The target, an Smr domain-containing protein: MDGTWERRIRGGNINPDMSIDLHGHSLSAAHARLNQALASAVMNQARVLLVVTGKPPKTAEKSGSSRRGAIRGEIGHWLETSPHAHRIASVRIAHPRHGGDGALYVILRRAK

The starting design, a helical minibinder of 84 residues: SKRTDGYLDLAMNMVDLLYDKYEEVNDAIEKKPTKKLYKALKEAKKQINRAFSLYDILYAKGTKKTFKEIDSLEKKVFKFLRNN

Here is the predicted structure of the unmutated complex.
Amino acid sequence: MDGTWERRIRGGNINPDMSIDLHGHSLSAAHARLNQALASAVMNQARVLLVVTGKPPKTAEKSGSSRRGAIRGEIGHWLETSPHAHRIASVRIAHPRHGGDGALYVILRRAK
Amino acid sequence: SKRTDGYLDLAMNMVDLLYDKYEEVNDAIEKKPTKKLYKALKEAKKQINRAFSLYDILYAKGTKKTFKEIDSLEKKVFKFLRNN
Repeated sequence: MDGTWERRIRGGNINPDMSIDLHGHSLSAAHARLNQALASAVMNQARVLLVVTGKPPKTAEKSGSSRRGAIRGEIGHWLETSPHAHRIASVRIAHPRHGGDGALYVILRRAK
Repeated sequence: SKRTDGYLDLAMNMVDLLYDKYEEVNDAIEKKPTKKLYKALKEAKKQINRAFSLYDILYAKGTKKTFKEIDSLEKKVFKFLRNN
């Protein structure tokens, strides 16, 4: 038995292996940054990539925040159409300490 | 809350360990597939999906029931990792 499993599960905080921040960029710049980070994460065998996007739009639209909501709205499509899509095991809302619903964990498969 | 945050970490830590095992089992299948290895692969995927589901529920509107379900899953995960 790996004698550290209980300690790893109960005693550790998850920490992303890599992170990028897409908020504040144009859609095209954010998309390019995501593609570069995803390729780098795959190359480095990262398990968890943190992607900071800004919060998703709520049911009521606000014009002042549409740019941040636009990136958050497009991330799923960008990941699904990525050349590395087959390496993505799951996408989840980040832990509150890593940005909560303003960020995403991209969980990656390691092996080819 | 700190308790909720701890359980969110617990669920994701289980996913991390289960994916390591999943990939280990998948590599073993590539060398010599057996029914035992496919059963282990299927069980790892089942536990991963359960951990993700509980993470999502807990994040949205988790309760003490969700905490207990995560505790129950942890026991199953330890048994699975020990036996495979």

The site on the target comprised a helix bearing Trp5, Arg8, Ile9 and Arg10, strands bearing Val48, Ala89, Arg92 and Ile107, and loops that included Ile14, Arg47, His95, Arg97 and Arg110. It thus mixed nonpolar side chains with many positive charges. All structures and outcomes described here were computed, and none was checked by experiment.

## Round 1

Mutating binder Glu74 to Asp and Arg82 to Leu, both in helix 3, was disfavored by the calculation. One mutation shortened an acid and the other removed a positive charge. Neither design could be placed reliably on the target, so contacts offered no explanation.

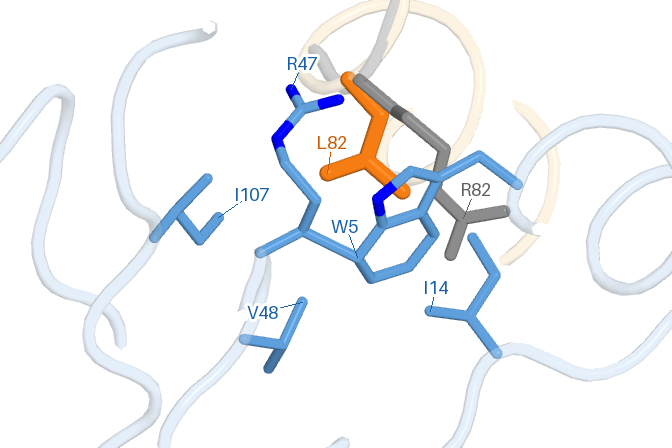
Arg82 to Leu, with the old binder overlaid on the new pose: old side chain gray, new one orange, and target residues, including Trp5, Ile14 and Arg47, blue. These views use one predicted model apiece and draw its polar contacts as dashes; the description keeps to bonds found in a majority of the models.

## Round 2

In binder helix 1, Met12 to Val and Tyr19 to Phe were predicted to destabilize the complex. The pair introduced a shorter, branched side chain and removed a hydroxyl, but the binding geometry remained too uncertain to interpret.

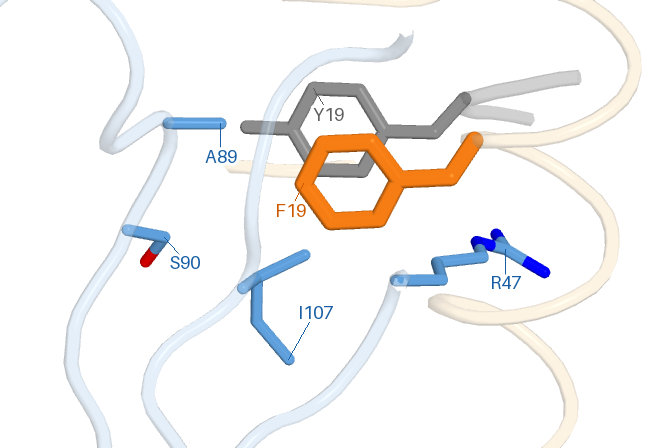
Tyr19 to Phe, with target Arg47, Ala89, Ser90 and Ile107.

## Round 3

The calculation disfavored Leu8 to Gln, which made a nonpolar position in binder helix 1 polar. Again there was no dependable model of the contacts, and the starting design remained the parent sequence.

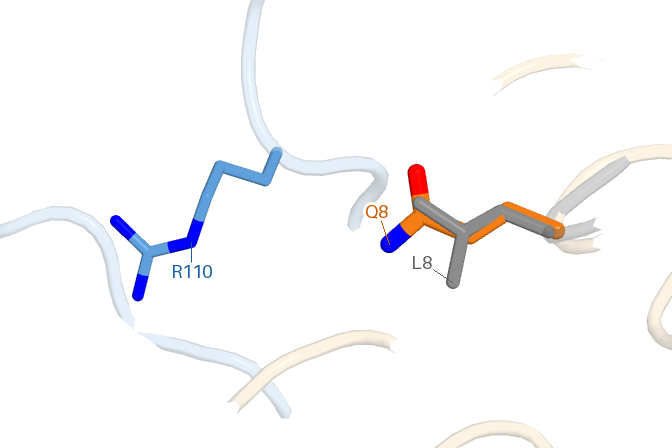
Leu8 to Gln, with target Arg110 and the old binder overlaid on the new pose.

## Round 4

With Tyr19 to Leu in binder helix 1 and Asp71 to Met in helix 3, the modelled interface improved greatly. The binder now took a defined position, with Leu19 against target Arg47 and Ala89, while Met71 only grazed target Arg10. The smaller leucine may have fitted where an aromatic ring could not, although neither mutation was tested alone. Both entered the parent sequence.

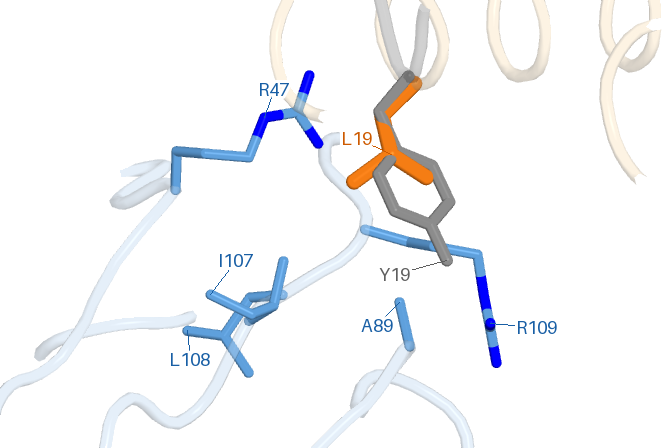
Tyr19 to Leu, with target Arg47, Ala89 and Ile107 to Arg109.

## Round 5

Changing binder Leu19 to Trp and Met71 back to Asp was strongly disfavored by the calculation. The defined arrangement disappeared, including the packing against target Arg47 and Ala89. This was consistent with limited room at position 19, but the reversal at 71 could also have contributed.

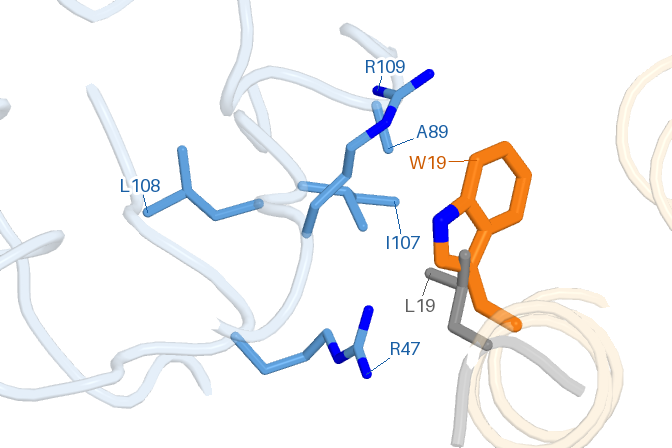
Leu19 to Trp, with target Arg47, Ala89 and Ile107 to Arg109.

## Round 6

Leu17 to Asn in binder helix 1 and Phe52 to Gln in helix 2 were predicted to destabilize the complex severely. Leu17 had rested on target Trp5, Arg8 and Ile9, and Phe52 on target Ser90, Arg92 and Ile107. The variant had no reliable placement. Polar amides are costly to bury without hydrogen-bond partners and probably suited one or both patches poorly.

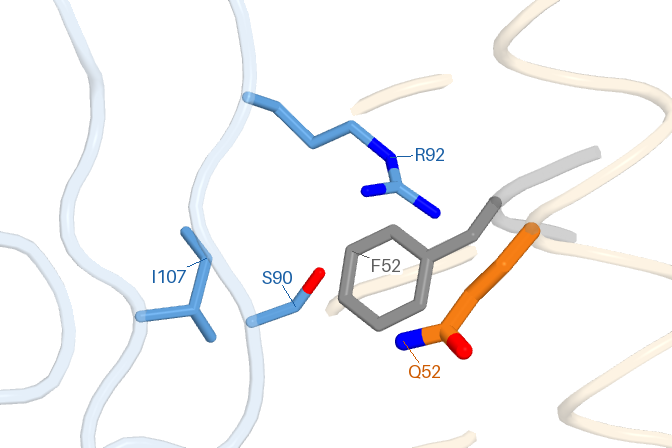
Phe52 to Gln, overlaid on the parent's pose, with target Ser90, Arg92 and Ile107.

## Round 7

After Leu10 to Met and Asp20 to Glu in binder helix 1, the modelled interface deteriorated sharply. Leu10 had touched target Ile9 and Arg10, while Asp20 had formed salt bridges with target Arg8, Arg47 and Arg110. The variant could not be positioned with confidence. Glutamate's extra methylene may have displaced the charge from this arginine cluster, though an effect of the methionine could not be excluded.

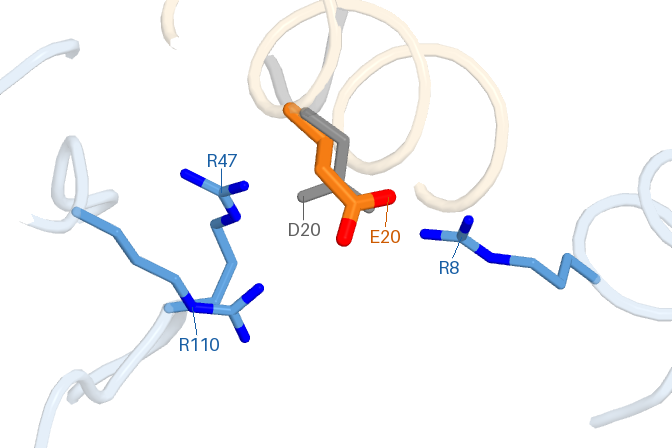
Asp20 to Glu, overlaid on the parent's pose, with target Arg8, Arg47 and Arg110.

## Round 8

Asp5 to Arg and Asp9 to Ser, early in binder helix 1, were strongly disfavored by the calculation. Position 5 kept its backbone hydrogen bond to target His95. Ser9 hydrogen-bonded to target Asn13 and His95, replacing the aspartate's salt bridge to target Arg97 and its bond to the Ile14 backbone. Binder Leu8 and Tyr59 also lost packing against target His95 and Pro96, respectively. Removing two acids and adding an arginine plausibly made the binder less complementary to this basic surface.

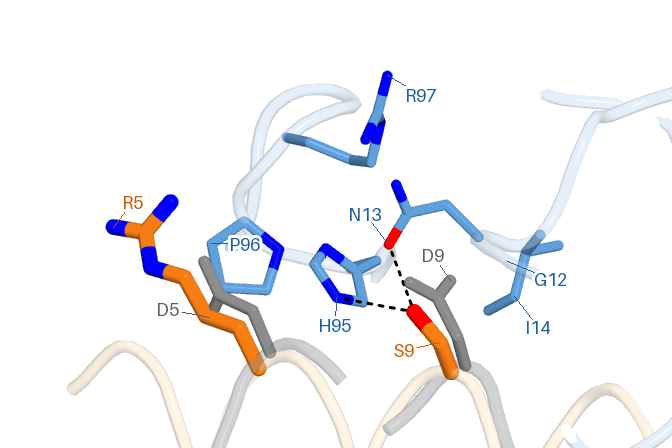
Asp9 to Ser and Asp5 to Arg, with target Gly12 to Ile14 and His95 to Arg97.

## Round 9

Mutating binder Asp9 to Thr and Glu74 to Asp was predicted to destabilize the complex greatly. The original acids had paired with target Arg97 and Arg10, respectively, whereas the variant found no clear position. Threonine's low helix propensity may have mattered, but Asp74 had also appeared in the disfavored pair of round 1. The parent sequence was still that of round 4.

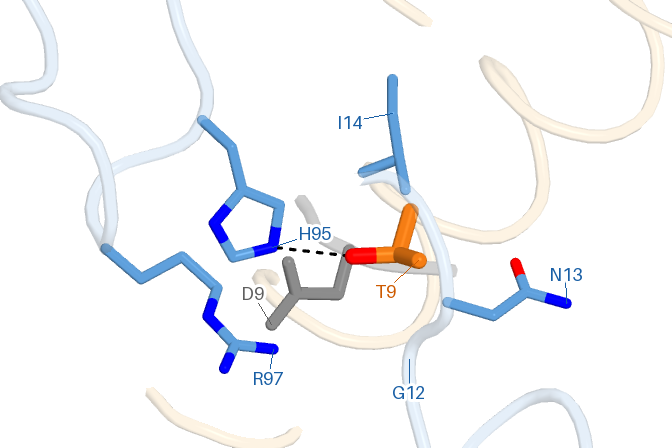
Asp9 to Thr, with target Asn13, Ile14, His95 and Arg97.

## Round 10

The calculation favored binder Leu17 to Val. Like leucine, valine lay against target Trp5, Arg8 and Ile9. Elsewhere, binder Tyr59 gained packing with target Ala94 and binder Phe78 with target Arg10, while binder Met12 and Glu74 lost contact with target Ile107 and Ile9, respectively. A smaller side chain that remained nonpolar may have let the helices settle more comfortably. Val17 was carried forward.

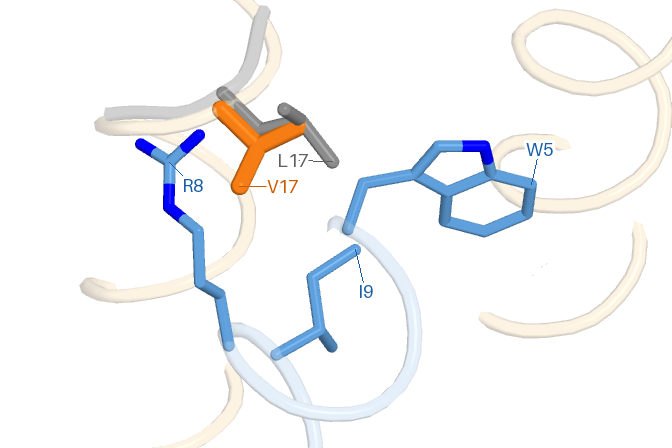
Leu17 to Val, with target Trp5, Arg8 and Ile9.

## Round 11

Together, Asp16 to Leu in binder helix 1 and Phe52 to Leu in helix 2 were predicted to stabilize the complex. Position 16 traded salt bridges with target Arg8 and Arg47 for packing against Arg47 and Val48. Leu52 retained only target Arg92 of the phenylalanine's partners, but binder Met12 now reached target Arg92 and Ile107. Added nonpolar burial may have outweighed the lost ion pairs, especially as binder Asp20 still engaged the same arginines. Both mutations joined the parent sequence, their separate contributions unknown.

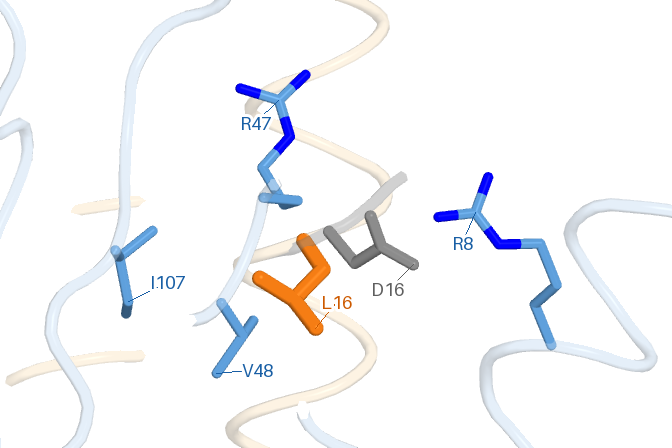
Asp16 to Leu, with target Arg8, Arg47, Val48 and Ile107.

## Round 12

Binder Leu10 to Lys and Leu41 to Lys left the modelled interface about as good as before. Lys10 preserved the packing on target Ile9 and added hydrogen bonds to the backbone of Ile9 and Arg10, while position 41 in helix 2 made no lasting contact. The gains were perhaps offset by lost salt bridges from binder Asp20 to target Arg8 and binder Glu74 to target Arg10. Neither mutation was kept.

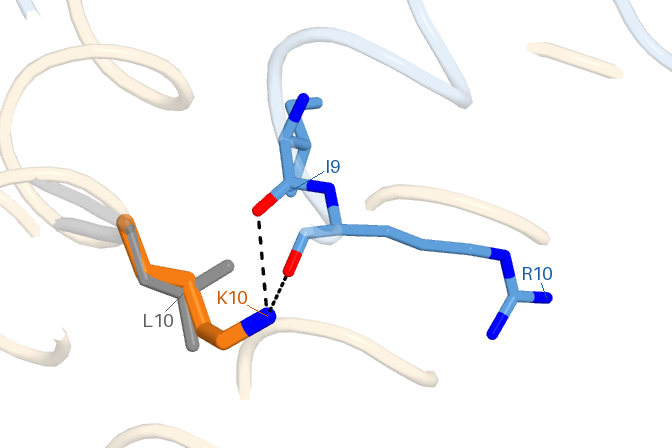
Leu10 to Lys, with target Ile9 and Arg10.

## Round 13

Asp9 to Gly and Asp27 to Asn, in binder helix 1, were neither favored nor disfavored by the calculation. Gly9 gave up the bonds to target Arg97 and the Ile14 backbone, while Asn27 packed against target Lys112, which the aspartate had only brushed. The Asp9 contacts therefore seemed dispensable, suggesting that their loss alone did not explain rounds 8 and 9. The parent sequence was retained.

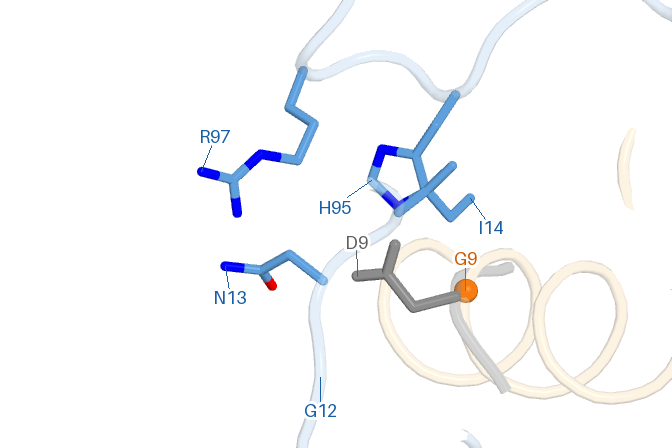
Asp9 to Gly, with target Asn13, Ile14, His95 and Arg97.

## Round 14

With binder Asp27 to Glu and Glu74 to Ala, the predicted stability of the complex hardly changed. A glancing contact with target Lys112 and the salt bridge to target Arg10 both disappeared, so neither seemed important. The pair was not adopted.

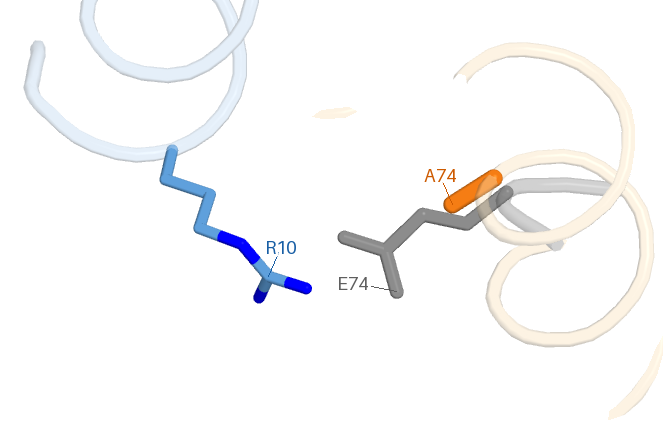
Glu74 to Ala, with target Arg10.

## Round 15

The calculation was indifferent to Asn13 to Met and Glu30 to Ile in binder helix 1. Met13 exchanged hydrogen bonds to the backbone of target Arg8 and Gly12 for packing along the target loop from Gly12 to Ile14, which may have compensated. Ile30 lost the salt bridge to target Lys112. The parent sequence stood.

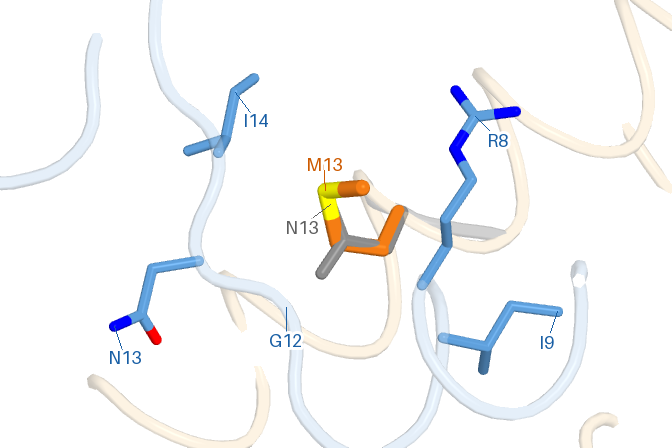
Asn13 to Met, with target Arg8, Ile9 and Gly12 to Ile14.

## Round 16

Binder Glu74 to Gln was predicted neither to stabilize nor to destabilize the complex, and was not kept. The salt bridge to target Arg10 dwindled to a marginal contact, and binder Glu30 lost its bridge to target Lys112. As in round 14, charge at position 74 appeared to add little, as is common for ion pairs exposed to water.

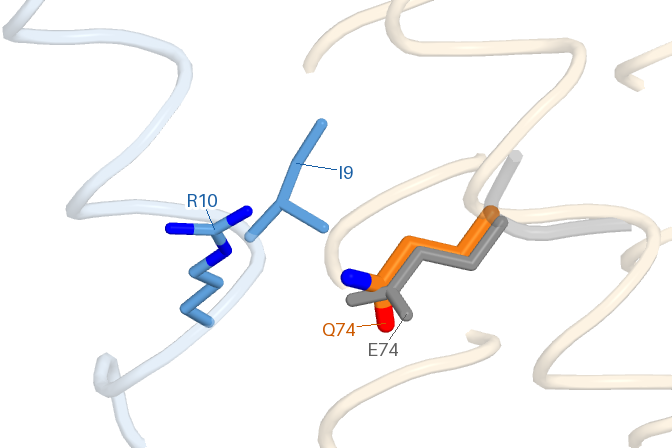
Glu74 to Gln, with target Ile9 and Arg10.

## Round 17

On changing binder Asp27 to Glu and Phe78 to Asp, the modelled interface deteriorated greatly. Phe78, in helix 3, had covered target Trp5, Glu6, Ile9 and Arg10, and the variant had no trustworthy placement. Since Glu27 had been tolerated in round 14, the likelier cause was replacing the aromatic ring with a small charged group on a largely nonpolar patch.

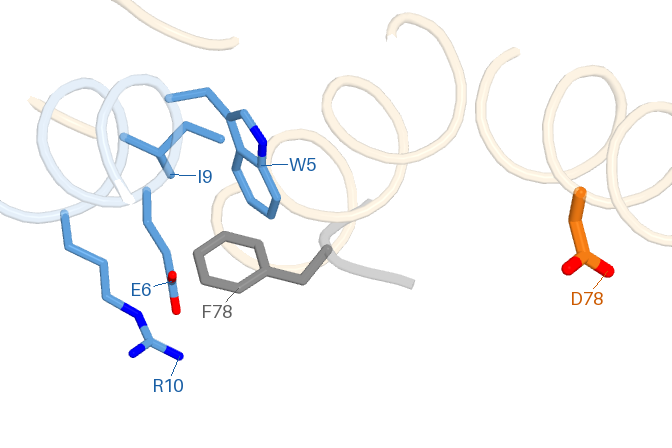
Phe78 to Asp, overlaid on the parent's pose, with target Trp5, Glu6, Ile9 and Arg10.

## The resulting design

The best design overall was the parent sequence from round 11: SKRTDGYLDLAMNMVLVLLDKYEEVNDAIEKKPTKKLYKALKEAKKQINRALSLYDILYAKGTKKTFKEIMSLEKKVFKFLRNN

It differed from the start at Leu16, Val17, Leu19, Leu52 and Met71, and the calculation strongly favored it over the starting design.

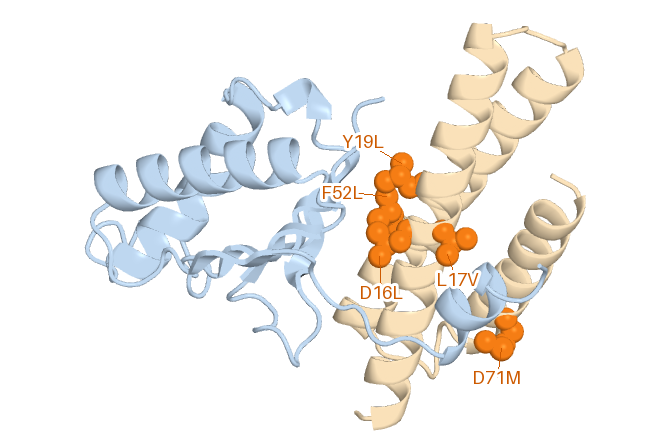
The final complex, with the target pale blue, the binder pale orange and side chains that differ from the start as orange spheres.

The predictions favored a binder whose first helix combined compact nonpolar side chains with a well-placed acid. Binder Leu16 and Leu19 lay against target Arg47, Val17 met target Trp5, Arg8 and Ile9, and Asp20 bridged target Arg8, Arg47 and Arg110. Binder helix 2 engaged target Arg92 through Leu52, Tyr55 and Asp56, of which only position 52 was varied, and helix 3 laid the aromatic Phe78 across the target helix.

The calculation was more permissive of the binder's salt bridges at positions 9, 30 and 74, each of which could be lost in at least one variant without a clear penalty. It disfavored variants with tryptophan at 19, polar amides at 17 and 52, a longer acid at 20, arginine at 5 or aspartate at 78. Each of these came with a second mutation, so they are best read as likely changes to avoid, with the individual effects still uncertain.